Single and paired edits to a nanobody against a bacterial colanic acid biosynthesis acetyltransferase

Target, colanic acid biosynthesis acetyltransferase: MFGAKLPWRCQIAGSVRVYFPWALCVGKHVAISHGVVLYNLGGISIGSRVVISQDVYFCGGTHDYTNPTFPLVQMPIVIGDDVWIGAGAFIGPGVTVGQGAVVGARAVVTKDVLPWKVVAGNPASIIKDRLIPHPQNDLS

Starting nanobody, numbered sequentially along the chain: EVQLVESGGGLVQAGGSLRLSCVASGIISGLESAAWYRQPPGNERDWVATIFGDYTVYADSVKGRFTVSRDNAKNTLYLQMNSLEPEDTATYYCWDKDRRIWGQGTLVTVSS

Modelled complex:
Amino acid sequence: MFGAKLPWRCQIAGSVRVYFPWALCVGKHVAISHGVVLYNLGGISIGSRVVISQDVYFCGGTHDYTNPTFPLVQMPIVIGDDVWIGAGAFIGPGVTVGQGAVVGARAVVTKDVLPWKVVAGNPASIIKDRLIPHPQNDLS
Amino acid sequence: EVQLVESGGGLVQAGGSLRLSCVASGIISGLESAAWYRQPPGNERDWVATIFGDYTVYADSVKGRFTVSRDNAKNTLYLQMNSLEPEDTATYYCWDKDRRIWGQGTLVTVSS
């Protein structure tokens, strides 16, 4: 078990790598599939009801290229509630993924994702809103 | 040179309130994408809240008690903390996500 707080009712595959277990915070009902890498130099916070598909990579740090010594900079990642992250996606340093967002498979997310949006591509961009059920019209 | 300076920390009794400020010097535009983190004594930094665009996101432990606000005219980010508990004791850090800089921190101690 991690040295971090272990949340209730999570499904975390045994092949998941967490670089700094004490800097990982995960909500309830989270699923993390095999091959996921959590490079959480600045910490990673994951909300509740989140699904992270196979081989997703979280990169929580970078070097400051504007400083000649190239120091490591902590750039923590936040994943909101109800998020779905598709297989093979990359979540870049300092990214916040808003509640209910969907990250498409193999997307390269380098900027914050607005809530309830579907993003895809490299670099990832909004391709549509996540569907919210609507009352069906009567066909009379 | 851009610097972030947090202030407003101090000693407060449980149930009390504090407002933290994070002033960004050396910029013309405000803290557009920014966050508050806290580091309890002897522990790692915990996420508190993030503001980006018109959206705010809060950690479950602070929802309903803490509010982030912004004053662009003063290049200042605020964290209003209400109903404080001893578990809120920490050094609070402001983080400018766009410029990748952290403030020096301000200590909040909540006594029981």

All structures and binding outcomes described here were computed, and none rests on an affinity measurement.

1. Tyr55Trp, in the nanobody's CDR2, gave a large predicted loss against the starting design, which remained the reference. The tyrosine had rested against target Leu114 and Pro115. With the larger tryptophan, the nanobody could not be placed reliably on the target, so no new contacts were available to explain the loss.

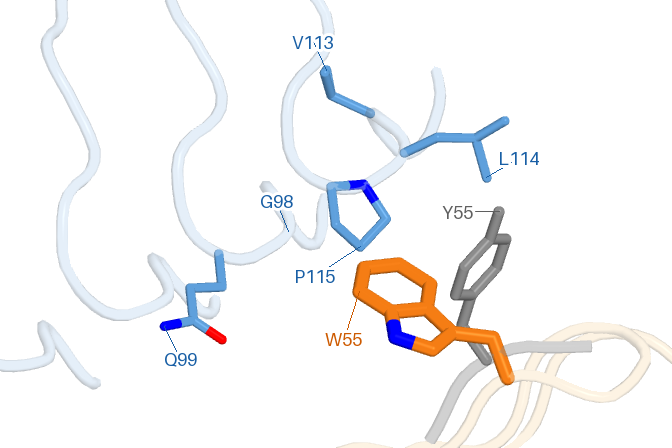
Tyr55Trp is laid onto the earlier design's pose near target Gln99, Leu114 and Pro115, with the old side chain gray, the new one orange and target residues blue. Dashes in these pictures mark polar contacts in a single prediction; the text counts only contacts that most of the models share.

2. Phe52Leu, also in CDR2, ranked better and became the reference. Leucine kept the phenylalanine's contacts with target Thr96 and Asp112 but gave up Leu114, as did binder Tyr55. Binder Asp60 also no longer lay close to target Asp81, so relief of charge repulsion may have contributed.

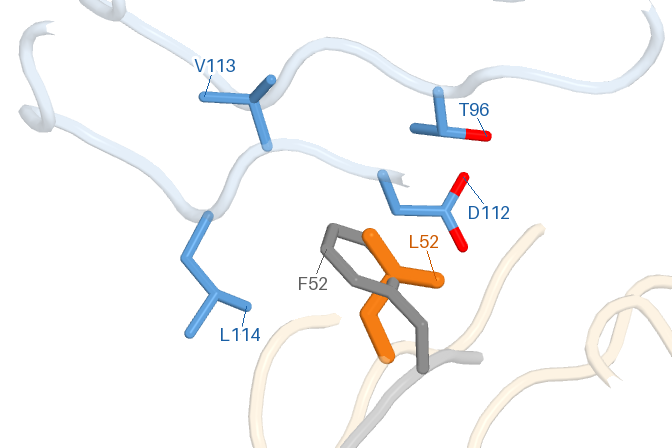
Phe52Leu is shown with target Thr96, Asp112, Val113 and Leu114.

3. Ser33His, in CDR1, left predicted binding essentially unchanged and was not retained. Both serine and histidine only grazed target Asp112, so the added ring apparently found nothing further to engage.

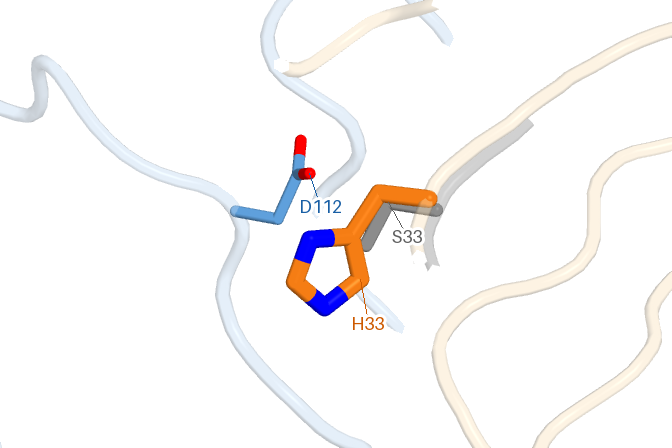
Ser33His is shown beside target Asp112.

4. The design combining Leu52Phe in CDR2 with Arg100Thr in CDR3 ranked worse. The restored phenylalanine added contacts with target Val113 and Leu114, and binder Ser33 gained a hydrogen bond to target Asp112. Threonine kept the arginine's contact with target Met75 but lost its hydrogen bond to the Pro93 backbone. Either edit could have been responsible, although design 2 had already favored leucine at position 52.

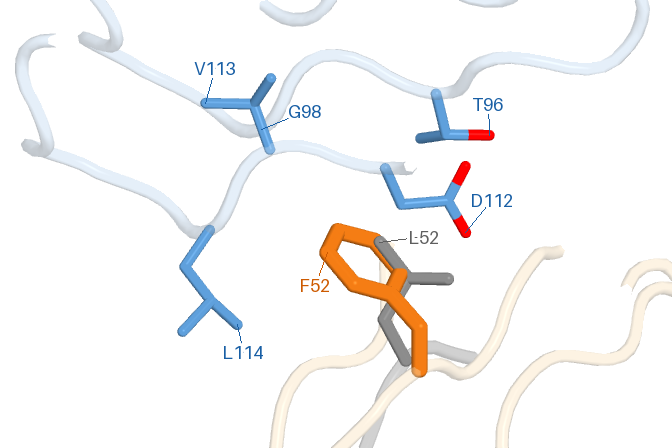
Leu52Phe is shown with target Thr96, Asp112, Val113 and Leu114.

5. Computed binding went down sharply with Tyr55Gly. In the reference, the tyrosine lay against target Gly98 and Pro115 and hydrogen-bonded to the Gln99 backbone. The glycine design had no dependable modelled arrangement, plausibly because removing the side chain took away these interactions and loosened CDR2.

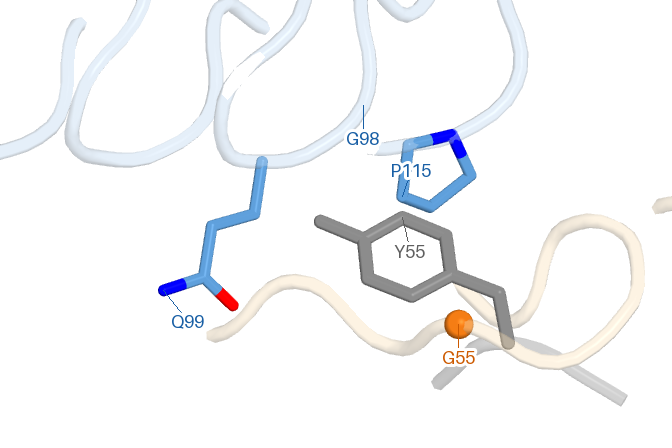
Tyr55Gly is shown with target Gly98, Gln99 and Pro115.

6. Tyr55Val likewise ranked far worse, and its placement on the target was uncertain. Valine is hydrophobic, but it is short and has no hydroxyl group. It probably could not reproduce the ring's reach across target Gly98, Gln99 and Pro115.

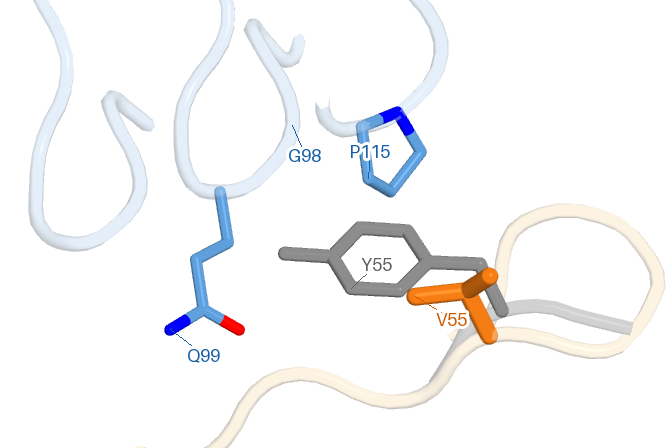
Tyr55Val is shown near target Gly98, Gln99 and Pro115.

7. Thr50Gln and Tyr55Trp, made together in CDR2, produced a predicted gain, and both entered the reference. Whereas threonine had only brushed target Thr96, glutamine lay against it and hydrogen-bonded to both Thr96 and Asp112, as its longer, amide-tipped side chain allows. Tryptophan lost the tyrosine's backbone hydrogen bond but spread over target Gly80, Thr96, Gly98, Gln99 and Pro115. The nanobody also shifted: its Glu32 met target Leu114, its Ser33 bonded to target Asp112, and its Tyr37 moved from target Pro76 to Val73. Binder Glu44 and Trp95 left target Trp22 and Pro76, respectively. Neither edit could be credited alone, but the contrast with design 1 suggested that tryptophan depended on binder Gln50, Leu52 or both.

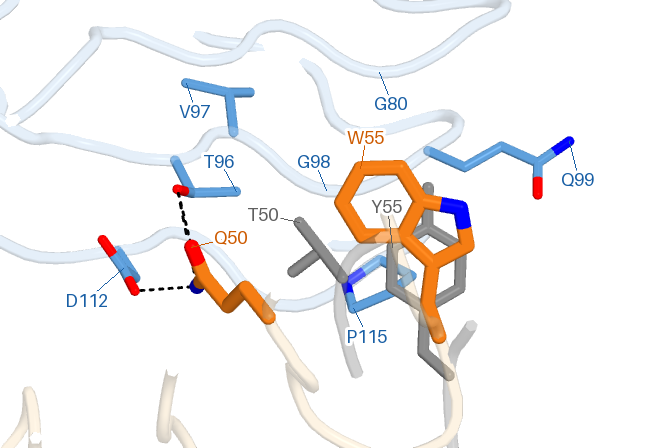
Thr50Gln and Tyr55Trp are shown with target Gly80, Thr96, Gly98, Gln99, Asp112 and Pro115.

8. Predicted binding was reduced by Asp98Ser in CDR3. Neither residue made a persistent contact with the target, so the contacts did not explain the result. An effect on the loop's own shape was one possibility.

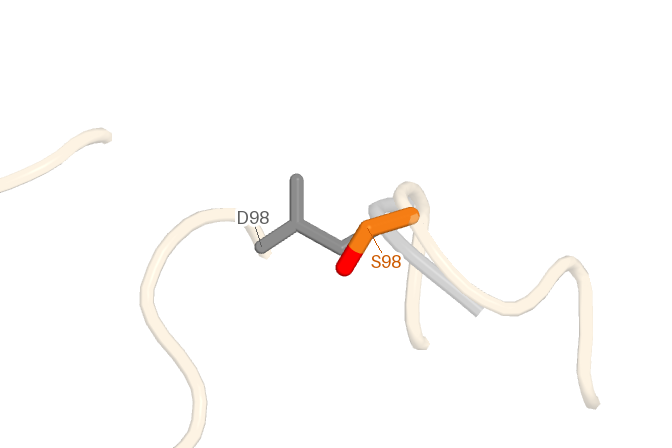
Asp98Ser is shown with no target residue close enough to be drawn.

9. Val57Ala, in CDR2, ranked worse. Valine had sat against target Val78, which alanine scarcely reached. Binder Gln50 lost its hydrogen bond to target Asp112, and binder Glu44 its packing against target Gln74. A new contact between binder Trp55 and target Val78, and a salt bridge from binder Asp60 to target Lys5, apparently did not compensate.

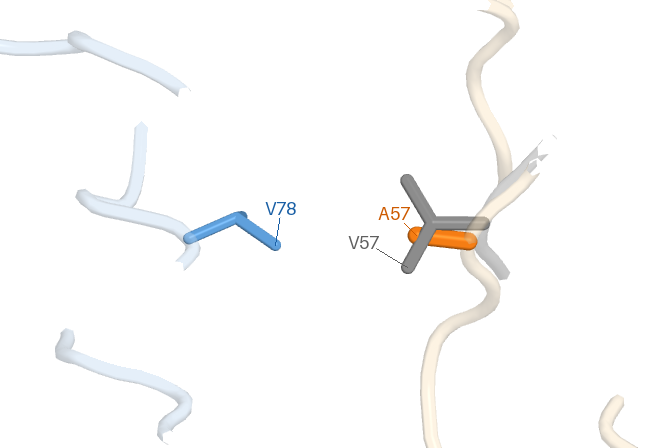
Val57Ala is shown beside target Val78.

10. With Arg100Tyr in CDR3, computed binding stayed about level, and the reference was kept. Both side chains lay against target Thr66, although binder Trp102 lost contact with target Met75. In this pose, the positive charge at position 100 seemed dispensable.

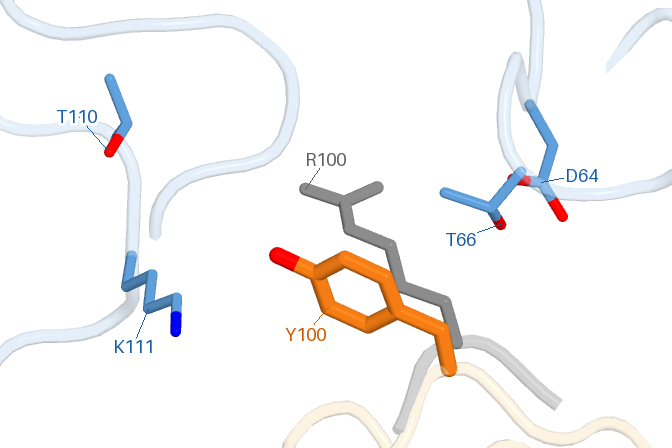
Arg100Tyr is shown with target Asp64, Thr66, Thr110 and Lys111.

11. Gly53Ser, in CDR2, caused a large predicted loss. Both residues made only marginal contact with target Leu114, but binder Glu32 lost its contact there, and binder Tyr37 parted from target Val73 and Met75. Glycine permits backbone angles that other residues disfavor, so serine may have distorted the loop and altered how the nanobody sat.

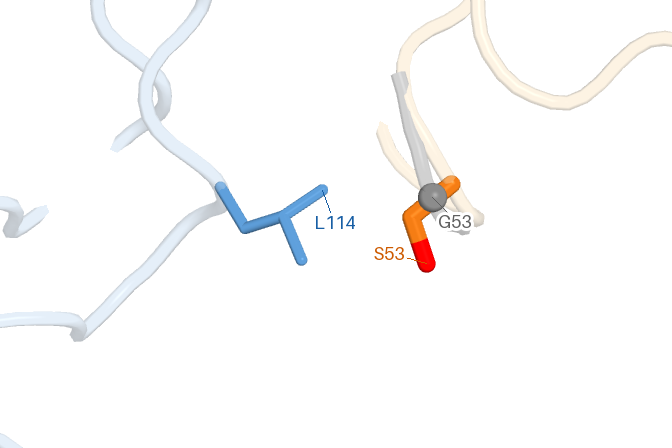
Gly53Ser is shown beside target Leu114.

12. Pairing Ser33Phe in CDR1 with Gln50Tyr in CDR2 greatly reduced predicted binding. Both original residues had hydrogen-bonded to target Asp112, and the glutamine also to Thr96. No trustworthy complex emerged for the new design. Two aromatic rings may have crowded this polar patch, but their separate effects were unresolved.

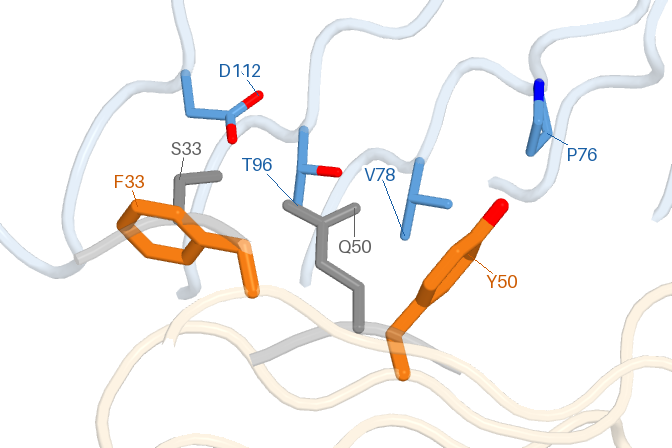
Ser33Phe and Gln50Tyr are shown with target Pro76, Val78, Thr96 and Asp112.

13. Trp55Ala ranked far worse. Of the broad target surface covered by tryptophan, alanine retained only Pro115. The nanobody shifted, losing the bond from its Ser33 to target Asp112 and recovering several starting features, including the unfavorable approach of its Asp60 to target Asp81. The indole ring therefore appeared to help hold the pose adopted in design 7.

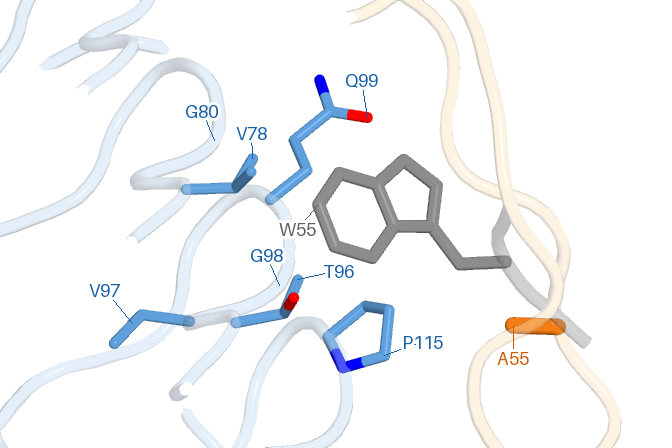
Trp55Ala is shown with target Gly80, Thr96, Gly98, Gln99 and Pro115.

14. Computed binding went up with Ser33Asn in CDR1, and this design became the reference. Asparagine preserved the hydrogen bond to target Asp112, while binder Glu32 and Leu52 lost contact with target Leu114 and Thr96, respectively. The amide may have offered better bonding geometry, but the contacts alone did not account for the gain.

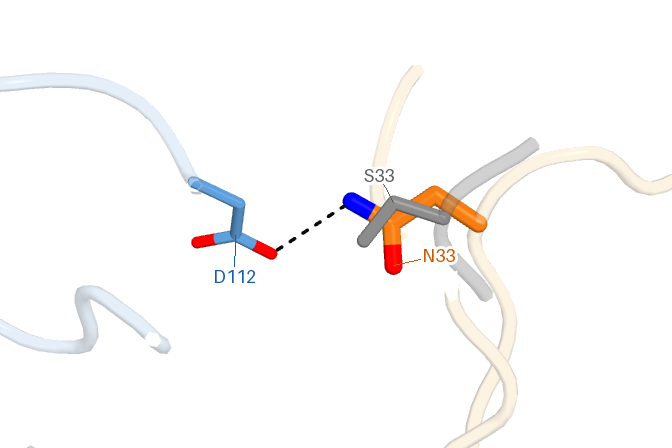
Ser33Asn is shown beside target Asp112.

15. Leu52Pro brought a large predicted loss. Leucine had rested against target Asp112 and Leu114, whereas the proline design could not be positioned with any certainty. Proline restricts the backbone and lacks an amide hydrogen, so it may have disrupted CDR2.

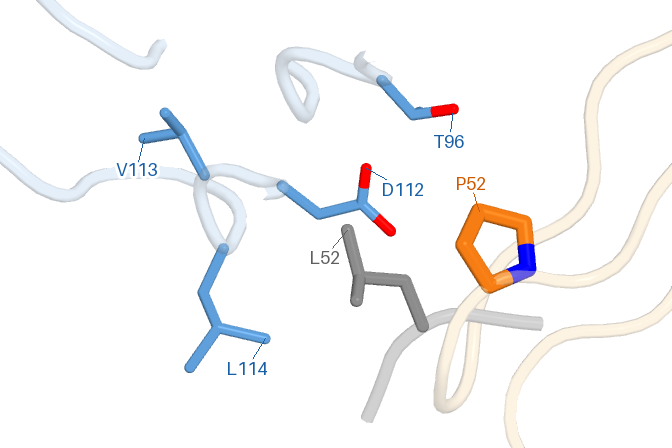
Leu52Pro is shown with target Thr96, Asp112, Val113 and Leu114.

16. Lys97Arg, in CDR3, ranked far worse. Lysine had hydrogen-bonded to target Thr96 and the Gly94 backbone, and lay against Asp112 while forming a salt bridge with it. Arginine kept the salt bridge and backbone bond but lost the Thr96 bond and the packing against Asp112. Binder Trp102 also left target Met75. Charge alone thus seemed insufficient, with the broader guanidinium group probably fitting less well.

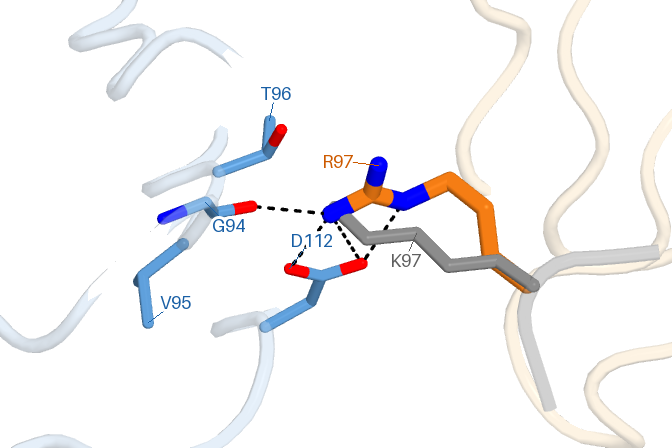
Lys97Arg is shown with target Gly94, Val95, Thr96 and Asp112.

17. Predicted binding was also greatly reduced by Lys97Gln, which left the complex without a reliable arrangement. Glutamine can donate hydrogen bonds, but it is shorter than lysine and cannot form a salt bridge with target Asp112. Together with design 16, this suggested that both the charge and the shape of lysine mattered.

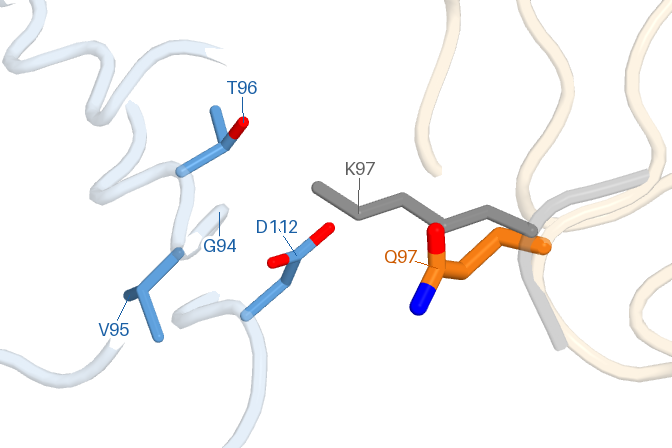
Lys97Gln is laid onto the earlier design's pose near target Gly94, Thr96 and Asp112.

18. Asn33Gly in CDR1, combined with Gly53Phe in CDR2, sent computed binding steeply down. The first edit removed a side chain bonded to target Asp112, and the second put a bulky ring near target Leu114, where even serine had been poorly tolerated. The design's placement was uncertain, and the loss could not be assigned to either edit.

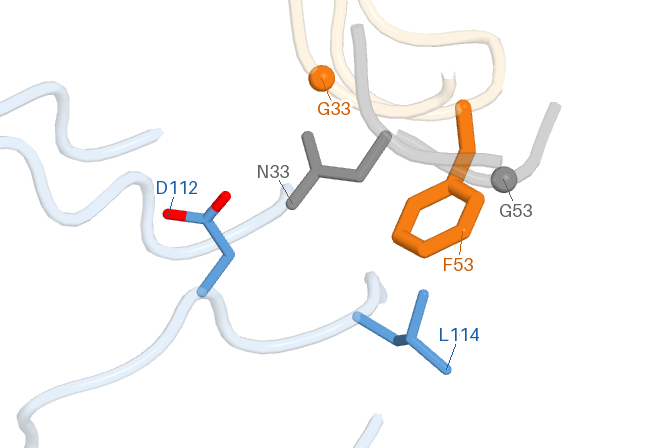
Asn33Gly and Gly53Phe are shown with target Asp112 and Leu114.

Design 14 was the best overall, carrying Ser33Asn, Thr50Gln, Phe52Leu and Tyr55Trp. It ranked far better than the starting nanobody, and its interface was predicted with confidence.

Final nanobody: EVQLVESGGGLVQAGGSLRLSCVASGIISGLENAAWYRQPPGNERDWVAQILGDWTVYADSVKGRFTVSRDNAKNTLYLQMNSLEPEDTATYYCWDKDRRIWGQGTLVTVSS

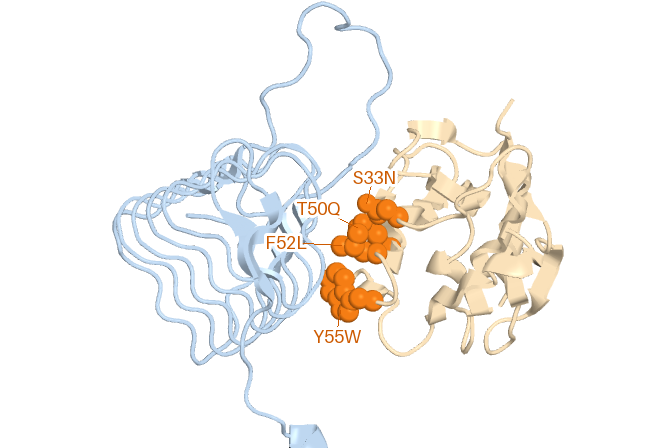
The final complex is shown with the target pale blue, the binder pale orange and the side chains that differ from the start as orange spheres.

Taken together, the predictions favored a binder that met target Thr96 and Asp112 with well-fitted polar groups: lysine at position 97, glutamine at 50 and asparagine at 33. Beside this network, they favored leucine at 52 against target Asp112 and Leu114, valine at 57 against target Val78, and tryptophan at 55 across the target surface around Gly98 and Pro115. That tryptophan was favored only in designs that also had Gln50 and Leu52. Binder Tyr37, Glu44, Arg45, Trp47, Trp95 and Trp102 completed the modelled interface along target Val73 to Val78, although none was tested by an edit.

The predictions disfavored small side chains at binder positions 55 and 57, proline at 52, paired aromatic rings at 33 and 50, and replacement of Lys97, even by arginine. They also favored keeping binder Gly53 and Asp98, despite their having little or no direct contact with the target.